Researcher: My starting design is a nanobody against a ChrR-like cupin domain-containing protein from Gammaproteobacteria, each chain numbered sequentially.

Target: MMTNEAKFHPTAEQLGGFARGTLTAGMNVVVSAHVELCDDCRGKISSLEAEAAAEMLQEIPEARPSNKEFSSMVDSIVNHPQMQLNEQGSDSVTKIHMLEHSVSLPKVLVKVASEGLVWKKLAGGINQASVTLDDQTQCEFLYMKPGSQVPVHKHQGSEVTLVLDGSFSDELGHYKQSDFVVRTASDMHQPASEEGCLCFAVLDSPLTFTKGLARLLNPFIRYRFRRATAAASL

Nanobody: EVQLVESGGGLVQTGGSLRLSCTASGSISSFNAMGWYRQVPGTQYELVAGITSNGTLIYEDSVKGRFTISRDNAKNTLYLQMNSLKPEDTGMYYCAGIQLSLRSVSWGQGTQVTVSS

Predicted structure:
């Protein structure tokens, strides 16, 4: 294999939502990060954006917006971004405290991490740095130390995990850099990482541990999820 | 802010041709789609022709084969070549561009096309 092409991608619904701007901020960030790493998904997004714009053209407007109202709205948005679309040289190399080496992050995640990450240890060699992006999702960087495992668990909703560095495995596959892993309410799995893994994860509901002493953590996991999403509301 | 300015309208006889131009104050490559609308005063706007950023073309059925939409990114200009014009093509023609990231539509001020019999 001569290229580092992702084998696991966002769903068609997630790509469509990204193109139409209907995703939560957390999901938008993780899909955007994958699209920076995956040429195939970048091409799909371009086509989906063209399709969405074509649909918008075919809607008959009831009234033409005034140029004054449009100009005022554009001014407030334009003052936000200074991104040069044609500039190269965003070396996204970032030093992560939990890693012995620098990593190359997608530009959107460099921005998300720019004020610094606060790492907390969890059980099993797992380290977490939470990021507040919206009031509907729990977003976090995860570092799984070499040889670590997450206890067997299931999801009440969706979990998305983007692999940024290293790899992890579960019962369904082996996932490496650029892979976008989607798990849903019907999935039960136990992720493990032999070499270590840096990931960015987005959850729309708390995890539920289903076996062993880890079940004692479930009330705490639910509490942390509520805190993470409530902070965005404020 | 991207402003759109139409030109090229006028009076023409049935069977004649006109070429409408829509010049943007910024890069038209920033639009996910652009199009031409027309309106007879007191009626709804209707899409005449559209073009997407990946080159997909849209035409109203009554103009297919007679009208051609195109764009020139280097000149930041959208064109509508109108051939075999008919009196029912008479109306005010507006250029529009869609930026999905801004959830916005840019509109020009319009150019009058009048087709006499």

How does it sit?

Modeller: All structures and binding effects here are computed, with nothing made or measured. The nanobody's CDRs and framework cover a target helix bearing Ala50, Ala53, Ala54 and Leu57. Binder Ala33, Tyr37, Leu47 and Ile98 surround Leu57, while binder Tyr45, Tyr94 and Trp107 meet Arg64 in the following target loop.

Researcher: Binder Ile58 in CDR2 rests on target Ala54. Is isoleucine 58 to valine favourable for binding?

Modeller: It is predicted to be unfavourable. Valine touches target Gln58 instead, probably being too short to cover Ala54.

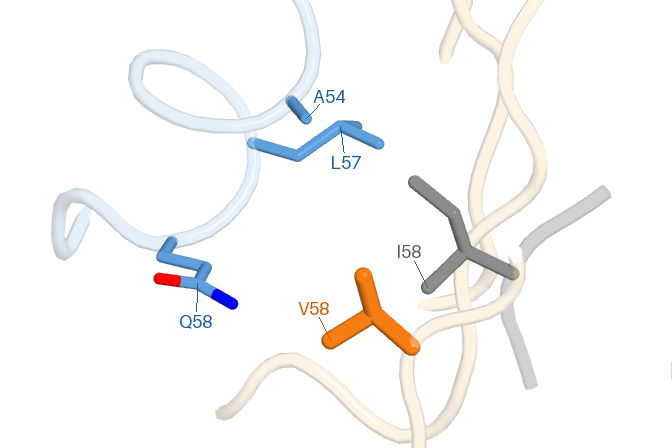
Isoleucine 58 to valine beside target Ala54, Leu57 and Gln58, with the old side chain gray, the new orange and the target blue. Throughout, dashed lines are the polar contacts of just the one model drawn; the discussion ignores those that don't recur across predictions.

Researcher: Binder Asn54, also in CDR2, lies against target Ala50. How would you classify asparagine 54 to glycine?

Modeller: Strongly detrimental to predicted affinity. The variant has no reliable pose. Glycine removes the side chain and may loosen the loop.

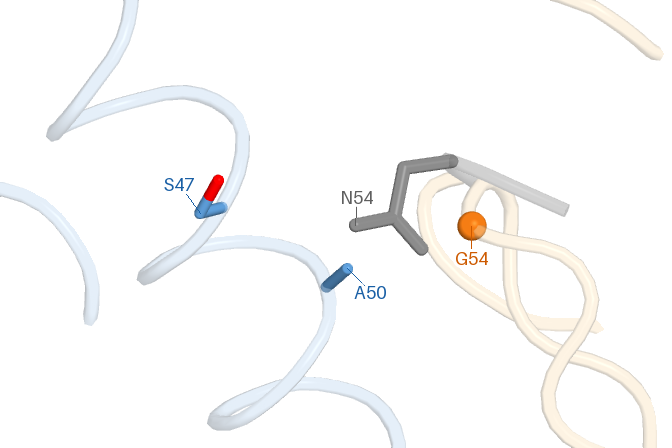
Asparagine 54 to glycine, near target Ser47 and Ala50.

Researcher: At that same Ala50 contact, does asparagine 54 to serine bind more tightly than the current lead?

Modeller: No, predicted binding is weaker. Serine only grazes Ala50. It costs less than glycine, suggesting that even a short side chain offers some support.

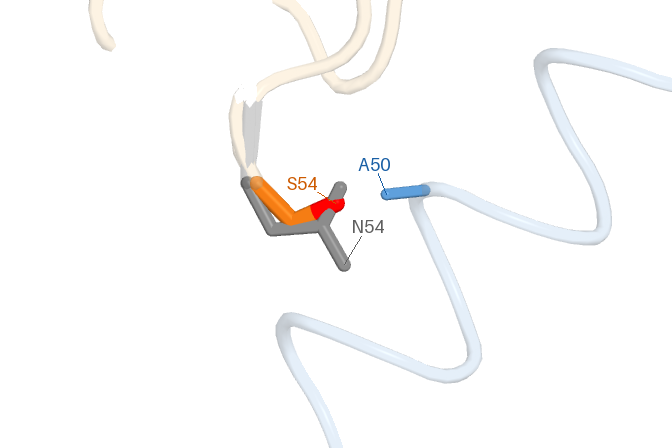
Asparagine 54 to serine, with target Ala50.

Researcher: Binder Gly35 in CDR1 brushes target Leu57, and Leu100 in CDR3 contacts target Glu49 and Ala53. Suppose glycine 35 to lysine and leucine 100 to methionine were present. Would the binder be poorer?

Modeller: Yes, it is expected to be much poorer, with no dependable pose. Lysine may crowd a charge against hydrophobic Leu57, but the mutations cannot be judged separately.

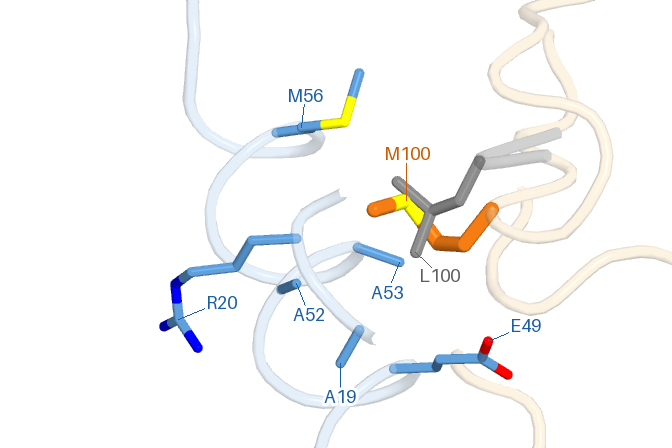
Leucine 100 to methionine, near target Glu49, Ala53 and Met56.

Researcher: Does leucine 100 to tryptophan alone, at the Glu49 and Ala53 contact, give the target a stronger partner?

Modeller: Yes, a stronger one in the model, and it becomes the current lead. Tryptophan keeps both contacts, adds target Ala52 and Met56, and hydrogen-bonds to the backbone of target Ala19. Its broad ring and NH donor probably explain the gain. Elsewhere, binder Tyr45 and Trp107 reach target Glu62 and Ile60 respectively, while binder Asn54 leaves Ala50.

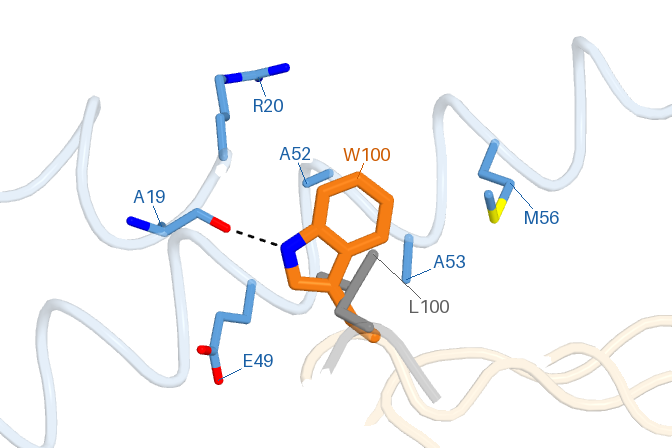
Leucine 100 to tryptophan, among target Ala19, Glu49, Ala52, Ala53 and Met56.

Researcher: Binder Asn32 in CDR1 skims target Glu49, Ala50 and Ala53, and Ile58 sits on target Ala54. Is asparagine 32 to arginine with isoleucine 58 to leucine favourable?

Modeller: The prediction is strongly unfavourable. Arginine bonds to the Ala19 backbone and leucine retains Ala54, but the pose shifts, losing contacts from binder Tyr45, Leu47 and Ile98. The new bond apparently cannot offset the disturbed packing.

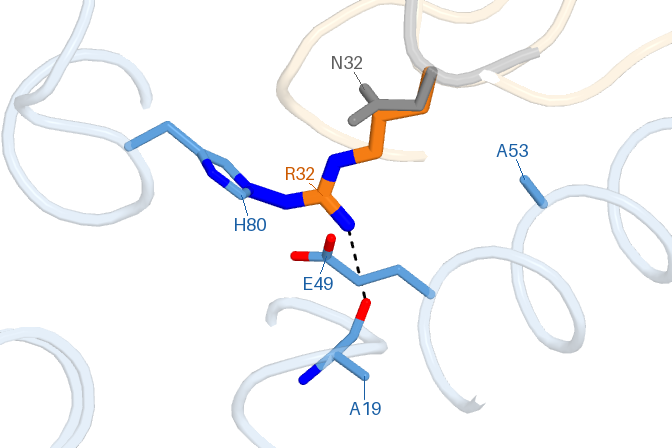
Asparagine 32 to arginine, near target Ala19, Glu49, Ala53 and His80.

Researcher: Binder Ser104 in CDR3 has no stable target contact in the current lead. How would you classify serine 104 to histidine?

Modeller: Neutral for predicted affinity, so it is set aside. Histidine hydrogen-bonds to target Ser71, but binder Thr52 loses target Ala50, perhaps cancelling the benefit.

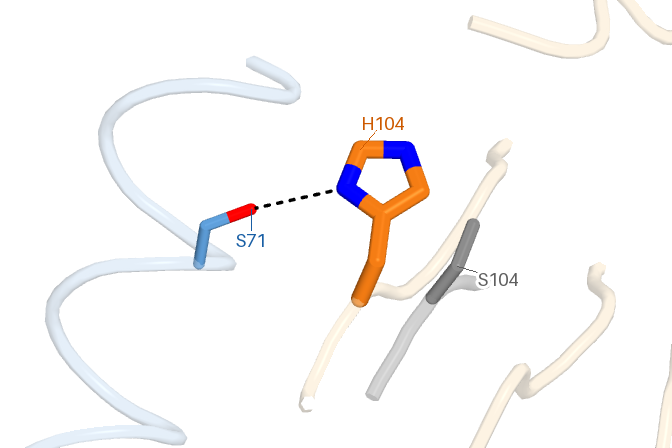
Serine 104 to histidine, with target Ser71.

Researcher: In CDR3, binder Ser101 grazes target Gln84 and Ser106 has no lasting contact. Does a variant with serine 101 to histidine and serine 106 to phenylalanine bind more tightly?

Modeller: Yes, predicted binding is tighter, and both enter the current lead. Histidine settles against Gln84, phenylalanine finds no consistent partner, and binder Tyr45 loses Glu62. Histidine's larger surface may help, but neither mutation is isolated.

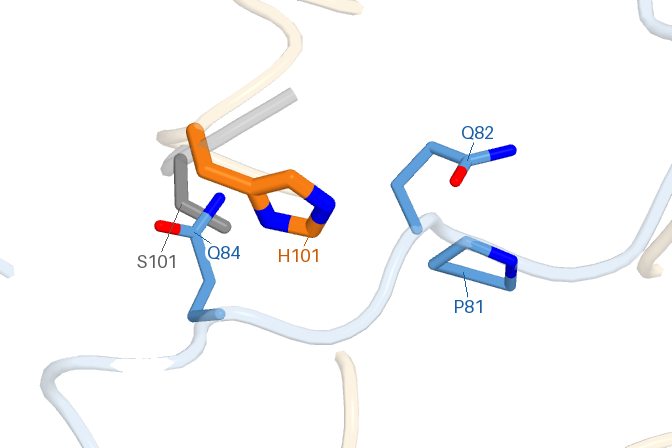
Serine 101 to histidine, near target Pro81, Gln82 and Gln84.

Researcher: Binder Ile58 now touches target Ala54 and Gln58, while Phe106 has no steady contact. Would isoleucine 58 to valine with phenylalanine 106 to methionine make a poorer binder?

Modeller: Yes, a poorer one by prediction. Methionine reaches target Phe70, but valine keeps only Gln58. Giving up Ala54 is a plausible cause, since valine also hurts on its own.

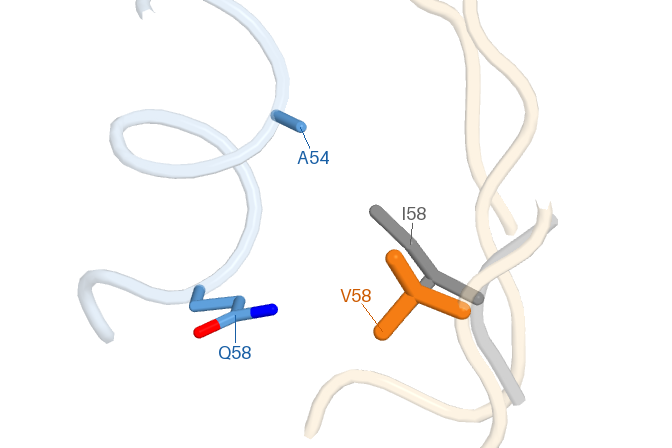
Isoleucine 58 to valine, with target Ala54 and Gln58.

Researcher: Binder Asn32 lightly touches the target helix, and Ala33 sits against its Ala53 and Leu57. Do asparagine 32 to aspartate and alanine 33 to proline give a stronger partner?

Modeller: No, the modelled partner is far weaker, with no convincing pose. Aspartate might repel target Glu49, or proline might distort CDR1.

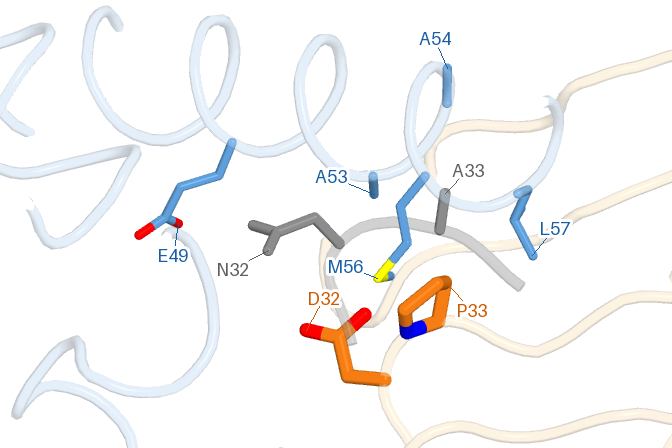
Asparagine 32 to aspartate and alanine 33 to proline, near target Glu49, Ala53 and Leu57.

Researcher: Binder Trp100 bonds to target Ala19 and contacts Arg20, Glu49, Ala52 and Met56. Is tryptophan 100 to isoleucine favourable alongside alanine 33 to valine, at the Ala53 and Leu57 contact?

Modeller: It is computed to be very unfavourable, and the pose becomes uncertain. Isoleucine lacks the ring and its donor, and valine may crowd the helix. Either could be responsible.

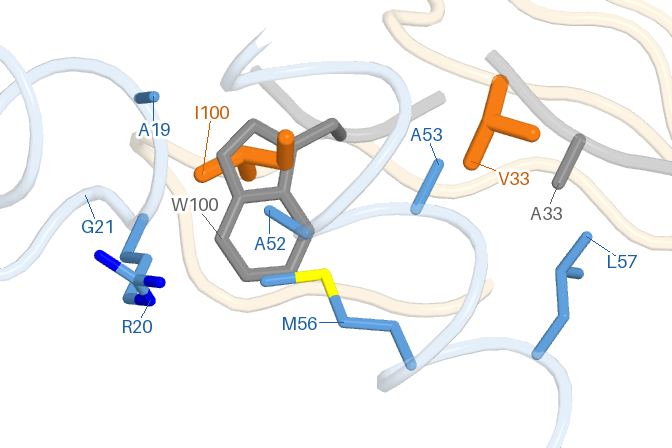
Tryptophan 100 to isoleucine and alanine 33 to valine, near target Ala19, Ala53, Met56 and Leu57.

Researcher: Binder Gly35 brushes target Leu57, and His101 leans on target Gln84. How would you classify glycine 35 to valine with histidine 101 to threonine?

Modeller: Severely detrimental to expected affinity, without a trustworthy pose. There may be no room for valine, though losing the histidine could also matter.

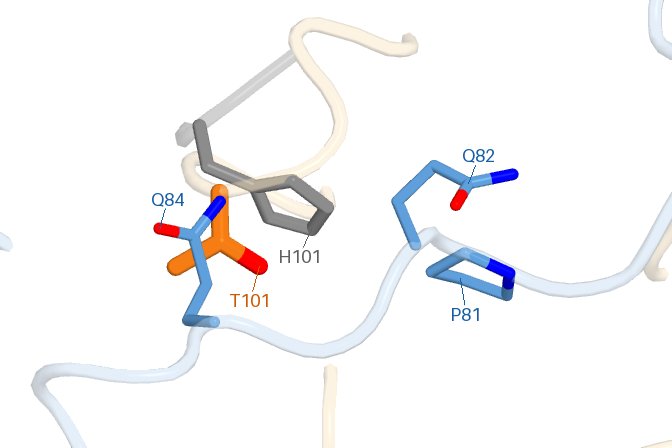
Histidine 101 to threonine, near target Pro81, Gln82 and Gln84.

Researcher: In CDR3, binder Ile98 contacts target Ala53, Met56 and Leu57, and Ser104 now grazes Met56. Does isoleucine 98 to valine with serine 104 to histidine bind more tightly?

Modeller: Yes, it is predicted to, and becomes the current lead. Valine retains Ala53 and Leu57, histidine lies against target Pro65 and Phe70, and binder Leu102 also reaches Phe70. Histidine alone is neutral in the earlier background, so the smaller valine or the intervening mutations may let CDR3 settle differently.

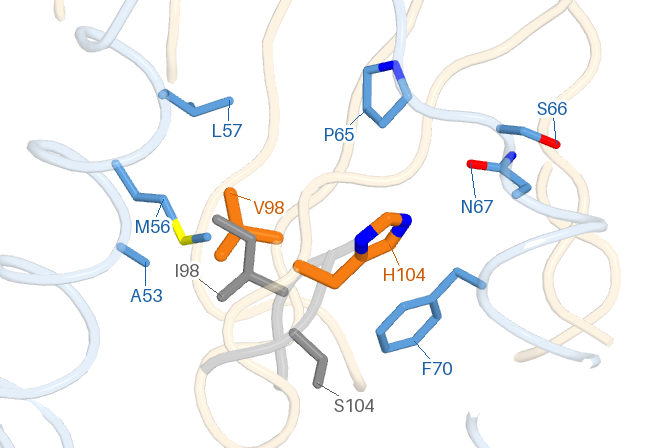
Isoleucine 98 to valine and serine 104 to histidine, near target Ala53, Leu57, Pro65 and Phe70.

Researcher: Binder Ala33 still meets target Ala53 and Leu57, with Gly35 just touching Leu57. Would alanine 33 to serine and glycine 35 to glutamate make a poorer binder?

Modeller: Yes, a far poorer one in the prediction, with no credible pose. Both bring polar groups to a hydrophobic patch, where shedding water is probably costly.

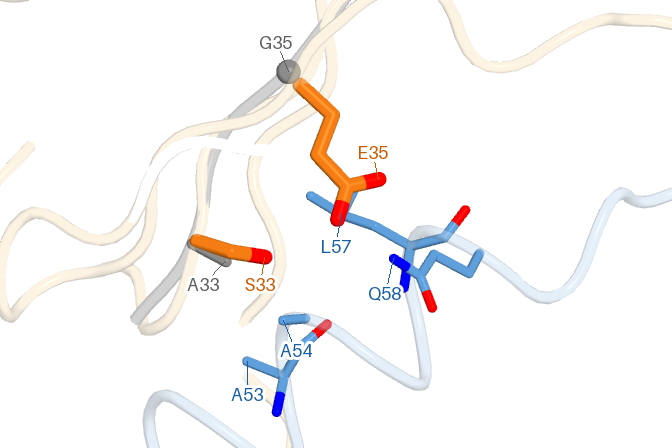
Alanine 33 to serine and glycine 35 to glutamate, near target Ala53 and Leu57.

Researcher: Binder Ala96 in CDR3 skims target Leu57, and His104 contacts target Pro65 and Phe70. Do alanine 96 to isoleucine and histidine 104 to glutamate give a stronger partner?

Modeller: No, a weaker one is predicted. Isoleucine gains Leu57 as binder Tyr37 stops packing there, and glutamate merely brushes Met56. Binder Val98 and Trp100 add helix contacts, but Leu102 loses Phe70 and Trp107 loses Pro65. Crowding or the missing ring could explain the decline.

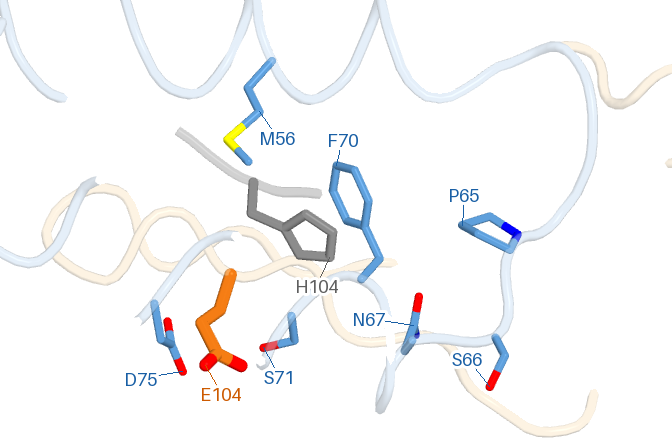
Histidine 104 to glutamate, near target Met56, Pro65 and Phe70.

Researcher: Which design is best overall?

Modeller: The one carrying Val98, Trp100, His101, His104 and Phe106, all in CDR3. Its predicted binding is far better than the start's, with moderate confidence in the interface.

Final sequence: EVQLVESGGGLVQTGGSLRLSCTASGSISSFNAMGWYRQVPGTQYELVAGITSNGTLIYEDSVKGRFTISRDNAKNTLYLQMNSLKPEDTGMYYCAGVQWHLRHVFWGQGTQVTVSS

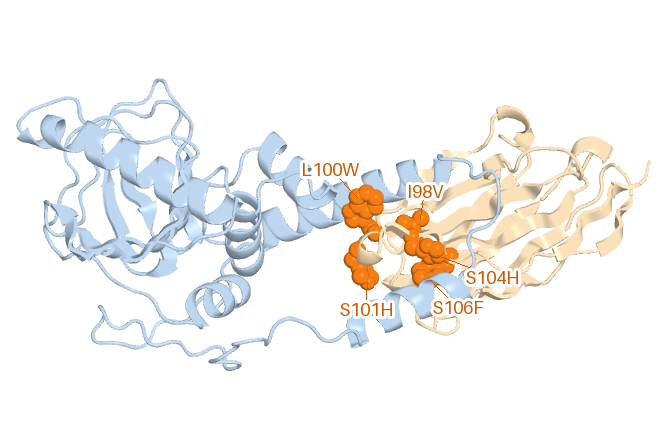
The final complex, with the target pale blue, the binder pale orange and the changed side chains as orange spheres.

Researcher: What does this target want from a binder?

Modeller: The predictions favour nonpolar packing around target Ala53, Ala54 and Leu57, from binder Ala33, Tyr37, Leu47, Ile58 and Val98, with framework aromatics against target Arg64. The clearest single gain is tryptophan at binder position 100, covering the helix and bonding to the Ala19 backbone. In the final model, binder Leu102, His104 and Phe106 gather around target Phe70, suggesting that leucine and ring side chains suit that patch.

The predictions argue against shortening binder Asn54 or Ile58. They also favour leaving binder Asn32, Ala33 and Gly35 alone: every variant changing them fares much worse, although each carries two mutations.